The starting design is a 66-residue minibinder that sits against the acyl-CoA thioester hydrolase YbgC, mainly through one strand and one helix.

Target sequence: MSQVVSCDTEIRVRYAETDRMGLLHHANYAIYFEAGRTELLRSRGESYREIEDSGFFLVIVNLECKFRQPARYDDLLTLRTSVARVTHVKIVHEYKLMRDGVLLAEGTTTLACVDRDGRPQALPDTLR

Starting binder: GERSRLYGRVVSMRASFREENGKYILRVIYIYRDGDDYVEEIEVYIVVADLKSFFEEFLRVLRRFR

Modelled complex:
């Protein structure tokens, strides 16, 4: 196991991401999680585009999110993304979404890998 | 009141898939709370043709709910 890596991503909540009460809509948390794991991979000097160019396509097979306190329009958030577990076939990320050190939401995603035809395959070696 | 509804309407969400008869079934579960008044669980089932479209279909489901 090479290492467990985490990355903090700064996110400013945009008006278009909120409901009429000014609260971040739950669908956008999944998009924030994607941004977080993308930046985590970039912080290691890699990219999902390069991985996909090599014929490996990571797909979400599980997502969980627990909402503790709301995020609001114009909040400045810190999203901490970390690798929680890696197997030969799946990678699990954990997410903590914070505002000024206060945990607003937390979650996980499980990614599996498919080839260009959508058939399951092992993760690329660079992610293991 | 319903602090979760005031701040986001959903207290937790889960999405997963299972394979059935050569098809993928996307299951989305919402847990919706209003303080201690009630808990509501909403389940949505969608047939997805392949795993690569899973995330896009998942986002479409999420956006249907307030």
């Amino acid at each position: 196991m090479s290492q467990v890596v985490s990355c903090d991503t700064e996110i400013r909540v945009r008006y278009a991401e909120t409901d009429r009460m000014g609260l971040l809509h739950h669908a956008n948390y999944a998009i924030y999680f994607e941004a977080g794991r993308t930046e985590l991979l970039r912080s290691r000097g890699e990219s999902y585009r390069e991985i996909e160019d090599s014929g490996f396509f990571l797909v979400i097979v599980n997502l969980e999110c627990k909402f503790r306190q709301p995020a609001r329009y114009d909040d400045l958030l810190t999203l901490r993304t970390s690798v929680a577990r890696v197997t030969h076939v799946k990678i699990v990320h954990e997410y903590k979404l914070m505002r000024d050190g206060v945990l607003l939401a937390e979650g996980t995603t499980t990614l599996a890998c498919v080839d260009r035809d959508g058939r399951p395959q092992a993760l690329p070696d660079t992610l293991r | 009141g319903e602090r979760s509804r005031l701040y986001g309407r959903v207290v937790s969400m889960r999405a997963s898939f299972r394979e059935e008869n050569g098809k993928y079934i996307l299951r989305v579960i919402y847990i919706y709370r209003d303080g201690d008044d009630y808990v509501e669980e909403i389940e949505v089932y969608i047939v997805v043709a392949d795993l690569k479209s899973f995330f896009e279909e998942f986002l479409r489901v999420l956006r249907r709910f307030r």

The binder's first strand pairs with the target, backbone to backbone: Val11, Met13, Ala15 and Phe17 hydrogen-bond to target Phe67, Cys65, Leu63 and Val61, respectively. The binder's helix covers a largely nonpolar surface that includes target Ala27, Ala30, Ile31, Phe57, Val59 and Ile60.

All structures and effects on binding described here come from computation, not experiment. Each variant carries mutations made in the best binder so far, called the parent.

## Variant 1

What follows from leucine 6 to methionine, arginine 14 to glutamate, leucine 51 to glutamate and lysine 52 to arginine?

Prediction: The modelled interaction gets weaker, and no reliable pose emerges. Leu51 lay against target Val59 and Val114, and Arg14 against target Glu64. Glutamate may suit neither setting, although no mutation is tested alone.

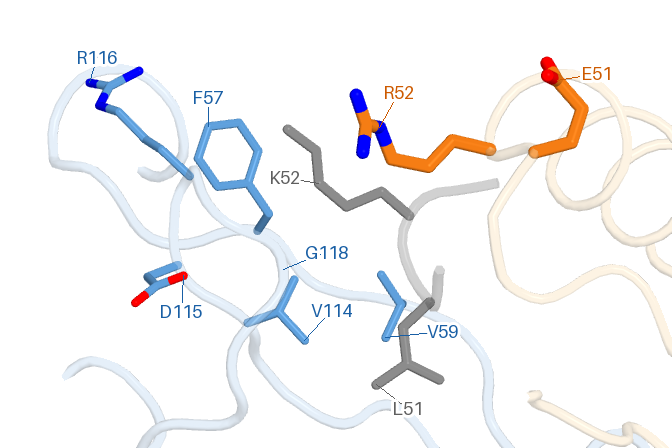
Leucine 51 to glutamate and lysine 52 to arginine, overlaid on the parent's pose near target Phe57, Val59 and Val114 (old side chains gray, new orange, target blue). Dashes in these pictures mark polar contacts in a single prediction; the text goes by what most predictions agree on, which may be fewer bonds.

## Variant 2

How do valine 11 to leucine and phenylalanine 17 to leucine fare?

Prediction: The pair is predicted to be helpful and is carried forward. Both strand positions keep their contacts, while binder Tyr30 gains a hydrogen bond to target His26, so the benefit may be indirect.

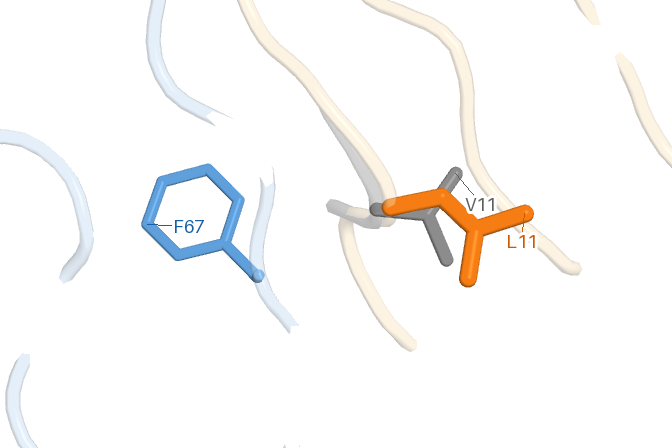
Valine 11 to leucine, beside target Phe67.

## Variant 3

What about methionine 13 to tyrosine, with alanine 15, tyrosine 24 and leucine 59 each to phenylalanine?

Prediction: Predicted binding is reduced. Tyr13 adds a hydrogen bond to the target's His26 backbone, and Phe59 reaches target Ala27. However, helix residues Lys52 and Phe55 lose their packing against target Phe57 and Ala30, respectively, perhaps because the added bulk displaces the helix.

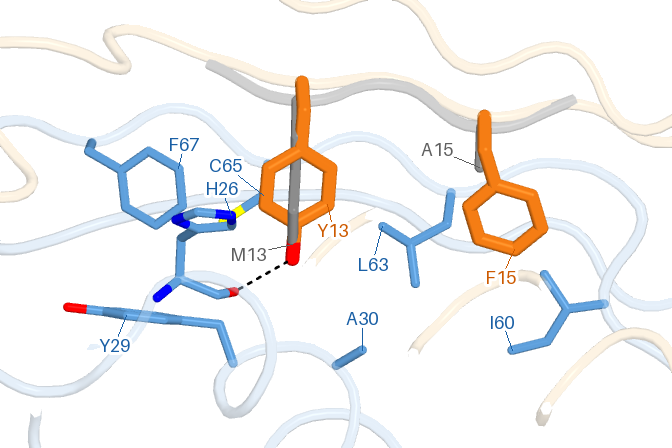
Methionine 13 to tyrosine and alanine 15 to phenylalanine, near target His26, Leu63 and Phe67.

## Variant 4

What do leucine 11 to threonine and tyrosine 24 to lysine do?

Prediction: Together they are predicted to be harmful. Thr11 keeps the backbone bond to target Phe67, but position 24 loses its faint contact with target Gly118. Binder Tyr30 also loses its hydrogen bond to target His26, which may contribute.

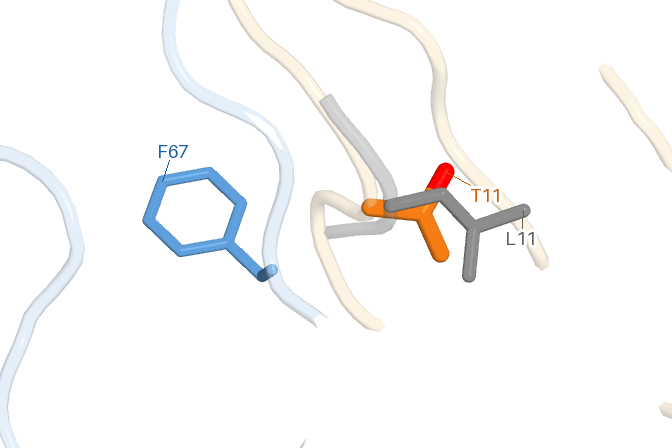
Leucine 11 to threonine, beside target Phe67.

## Variant 5

What comes of tyrosine 30 to aspartate, phenylalanine 54 to tyrosine, phenylalanine 58 to aspartate and leucine 59 to glutamate?

Prediction: The modelled interaction gets much weaker, with no dependable placement. The original residues touched target His26, Ile60, Leu63 and Ile31, respectively. Burying three carboxylates on this mostly nonpolar surface is probably costly.

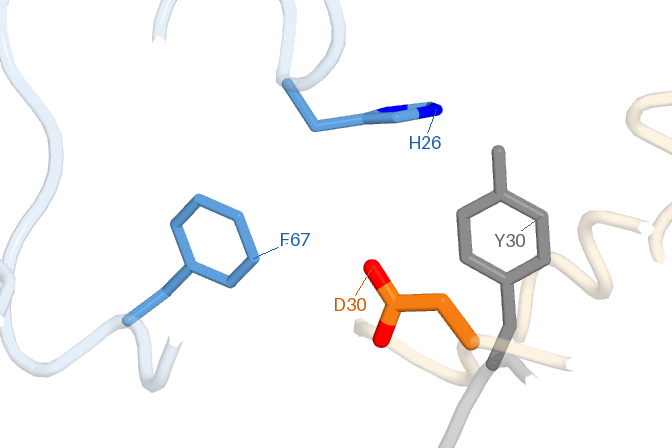
Tyrosine 30 to aspartate, overlaid on the parent's pose near target His26 and Phe67.

## Variant 6

How does the parent respond to valine 10 to isoleucine and lysine 52 to phenylalanine?

Prediction: Predicted binding is improved, and both mutations stay. Phe52 gives up lysine's hydrogen bond to the target's Arg116 backbone but touches target Val59, Val114 and Gly118 as well as Phe57. Ile10 adds target His26 to its contacts. The broader packing plausibly outweighs losses at binder Met13 and Tyr30.

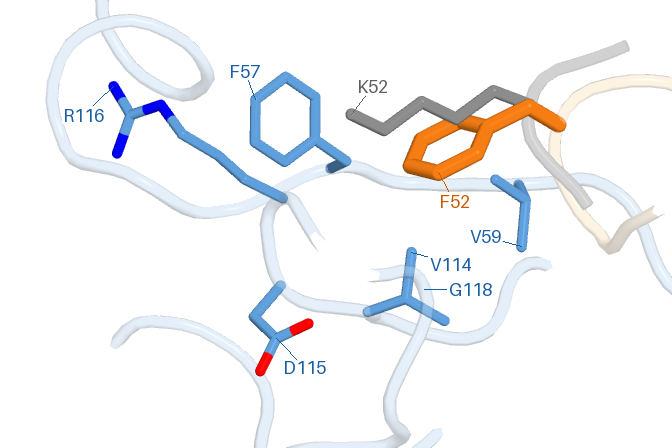
Lysine 52 to phenylalanine, among target Phe57, Val59, Val114 and Gly118.

## Variant 7

What happens with tyrosine 7 to lysine and leucine 51 to arginine?

Prediction: The modelled interaction gets stronger, giving a new parent. Loop position 7 has no lasting contact in either design. Arg51 trades contact with target Val59 for packing against target Pro120 and a hydrogen bond to the target's Gly118 backbone, a plausible source of the gain.

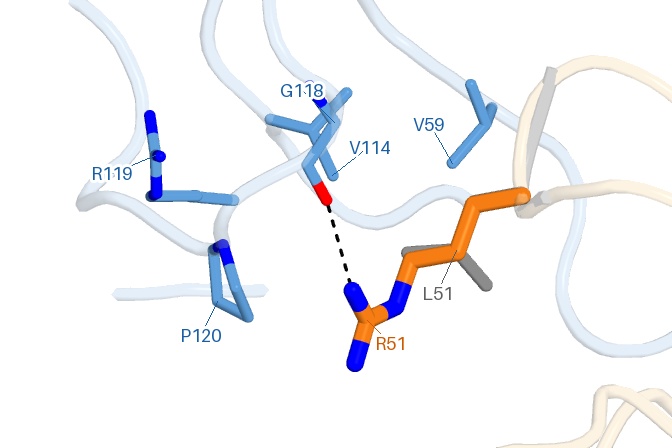
Leucine 51 to arginine, near target Val59, Gly118 and Pro120.

## Variant 8

What about leucine 6 to glutamate, isoleucine 10 to valine, methionine 13 to tyrosine and tyrosine 30 to aspartate?

Prediction: Predicted binding is greatly reduced, and the pose is uncertain. Binder residues 10, 13 and 30 all rested against target His26, so disruption of that cluster is a likely cause.

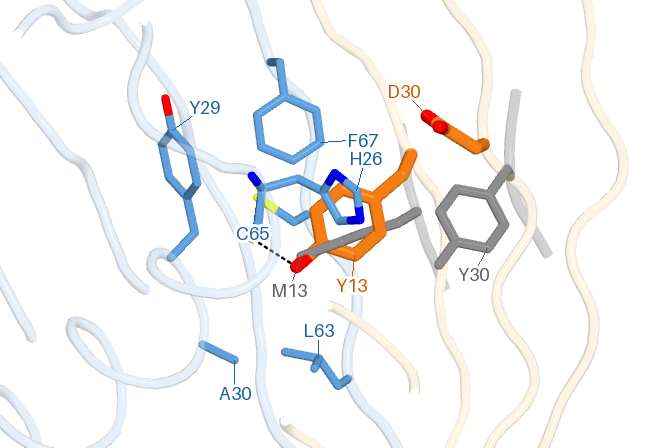
Methionine 13 to tyrosine and tyrosine 30 to aspartate, near target His26, Cys65 and Phe67.

## Variant 9

What do tyrosine 45 to aspartate and arginine 66 to glutamine do?

Prediction: They are predicted to be harmless, but the parent stays. Position 45 makes no stable contact, and either residue at 66 only grazes target His25.

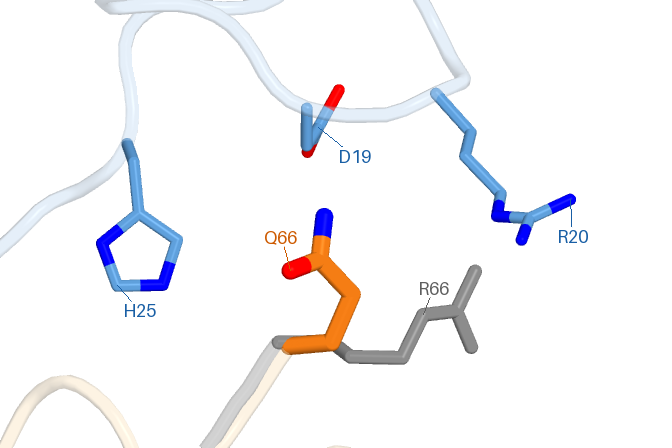
Arginine 66 to glutamine, near target Asp19, Arg20 and His25.

## Variant 10

How does glutamate 56 to serine fare alongside arginine 66 to glutamine?

Prediction: Predicted binding is essentially unchanged, and neither is adopted here. Although position 56 lies in the helix, neither side chain there consistently meets the target.

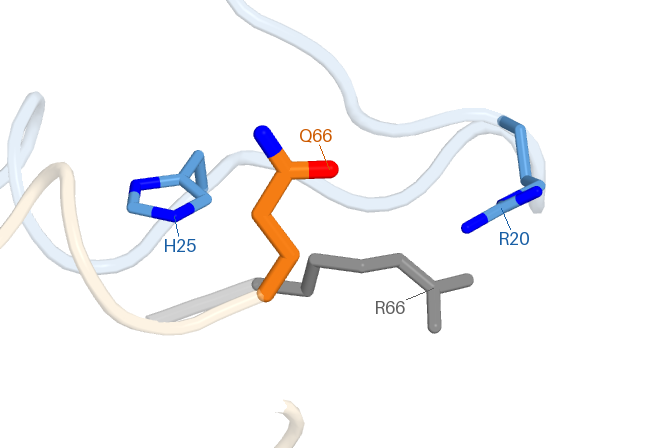
Arginine 66 to glutamine, near target Arg20 and His25.

## Variant 11

What follows from leucine 11 to methionine, serine 12 to leucine, leucine 17 to asparagine and phenylalanine 54 to methionine?

Prediction: The set is predicted to be very harmful, leaving no trustworthy pose. Three mutations alter the pairing strand, and the fourth removes a ring from target Ile60, Val61 and Leu63. Either region could be responsible.

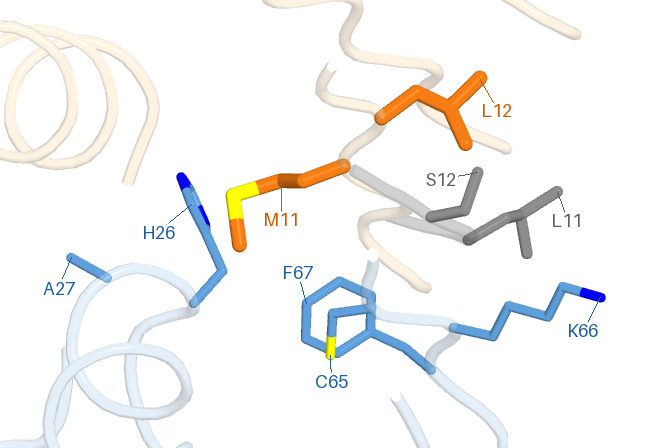
Serine 12 to leucine and leucine 11 to methionine, overlaid on the parent's pose near target Lys66 and Phe67.

## Variant 12

What happens with alanine 15 to methionine and phenylalanine 52 to tryptophan?

Prediction: The modelled interaction gets far weaker. Met15 gains packing against target Ile60 and Leu63, but Trp52 loses target Val59, and binder Arg51 loses both its contacts. The larger side chains may crowd the helix out of position.

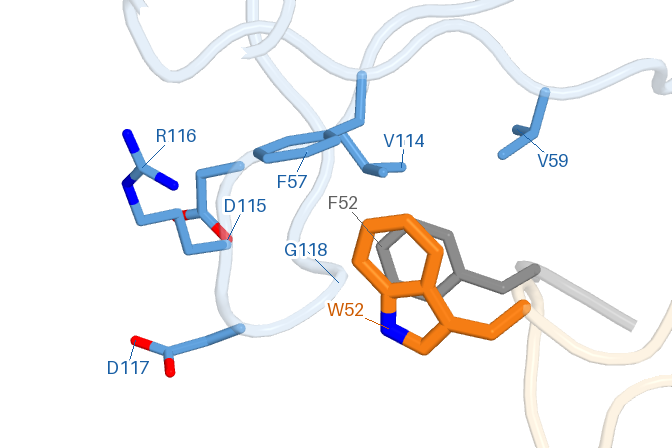
Phenylalanine 52 to tryptophan, among target Phe57, Val59 and Val114.

## Variant 13

How do alanine 15 to leucine and phenylalanine 58 to methionine fare?

Prediction: Predicted binding is reduced. Leu15 now presses against target Leu63, and Met58 reaches target Ala30. Yet binder Phe54 loses target Val61 and Leu63, and binder Leu59 loses target Ala27, suggesting that new contacts displace more useful ones.

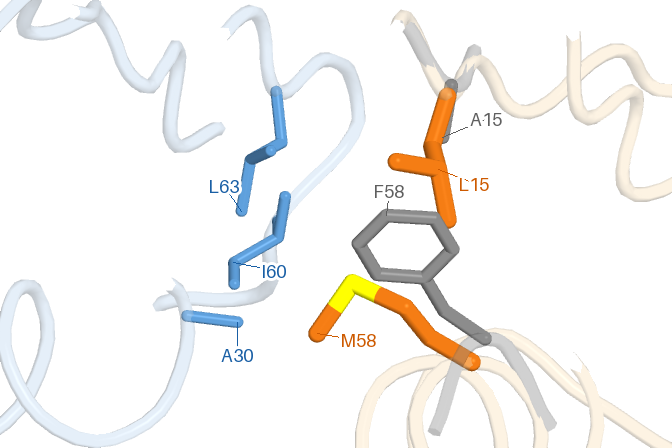
Alanine 15 to leucine and phenylalanine 58 to methionine, near target Ala30, Ile60 and Leu63.

## Variant 14

What comes of methionine 13 to isoleucine, tyrosine 30 to phenylalanine, tyrosine 45 to aspartate and arginine 66 to glutamine?

Prediction: The combination is predicted to be helpful, and all four are kept. The latter two were neutral in variant 9, pointing toward Ile13 or Phe30. Ile13 stops packing against target Cys65 but keeps their backbone bond, Phe30 only brushes target His26, and binder Phe58 gains target Ala30. These contacts do not clearly explain the improvement.

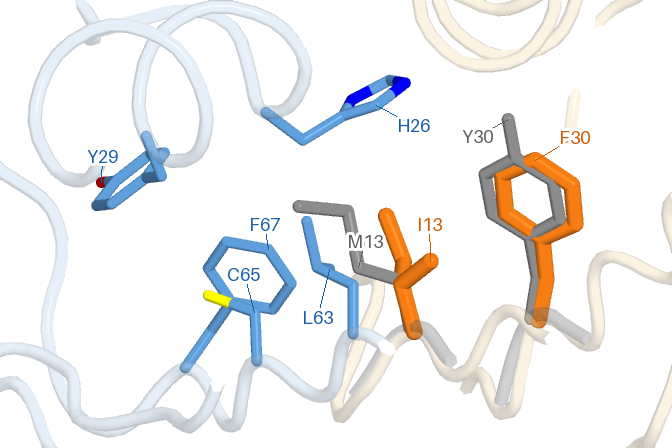
Methionine 13 to isoleucine and tyrosine 30 to phenylalanine, near target His26, Cys65 and Phe67.

## Variant 15

What about serine 12 to alanine, arginine 14 to tyrosine, alanine 15 to methionine and phenylalanine 52 to aspartate?

Prediction: Predicted binding is sharply reduced. The binder moves, positions 14, 15 and 52 disengage, and its Arg51 loses both contacts. Replacing a well-packed ring with a charge probably contributes.

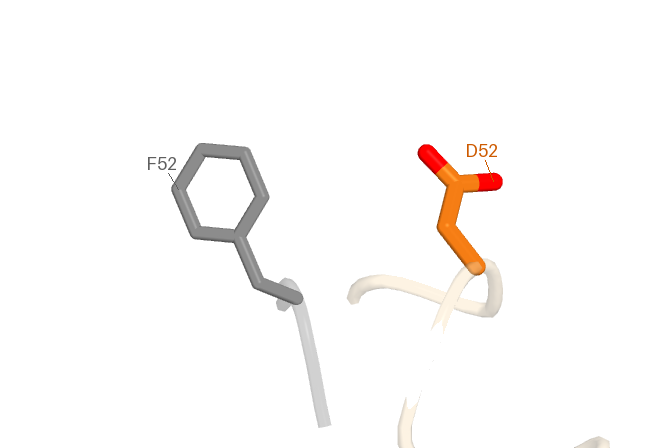
Phenylalanine 52 to aspartate, with the parent overlaid on the variant's pose and no target residues drawn.

## Variant 16

What do arginine 14 to lysine and tyrosine 24 to phenylalanine do?

Prediction: The modelled interaction stays about the same, so the parent remains. Lys14 preserves a positive side chain against target Glu64, while position 24 has no persistent contact either way.

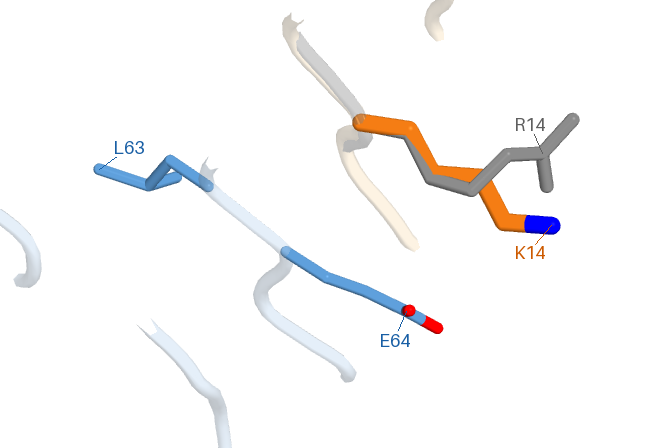
Arginine 14 to lysine, beside target Leu63 and Glu64.

## What the target wants

Variant 14 is the best design, with predicted binding far stronger than at the start and a confidently modelled interface. It also carries the mutations of variants 2, 6 and 7.

Final binder: GERSRLKGRILSIRASLREENGKYILRVIFIYRDGDDYVEEIEVDIVVADRFSFFEEFLRVLRRFQ

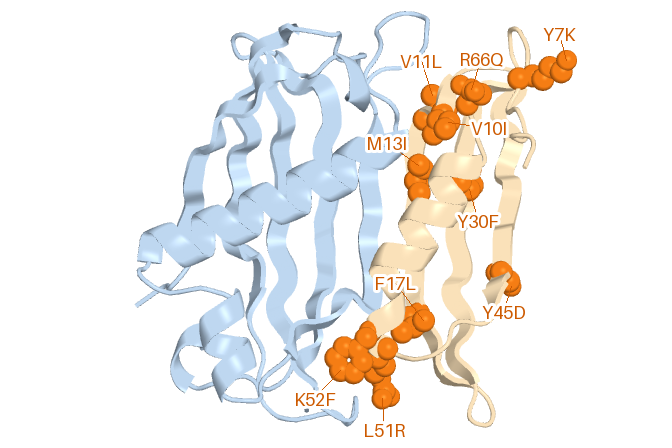
The final complex, with the target pale blue, the binder pale orange and side chains that differ from the start as orange spheres.

The predictions favor a binder strand that pairs with the target through backbone bonds at positions 11, 13, 15 and 17. The preferred strand has aliphatic side chains at 10, 11, 13 and 17, a small alanine at 15, and arginine or lysine at 14.

On the binder's helix, they favor phenylalanines at 52, 54, 55 and 58 and leucines at 59 and 62 over the target's nonpolar surface, with arginine at 51 reaching the target backbone. Binder positions 45, 56 and 66 appear tolerant.

They disfavor acidic residues at binder positions 30, 51, 52, 58 and 59, and bulk at 15, even when it adds contacts. Because these mutations always came with others, each preference remains an inference.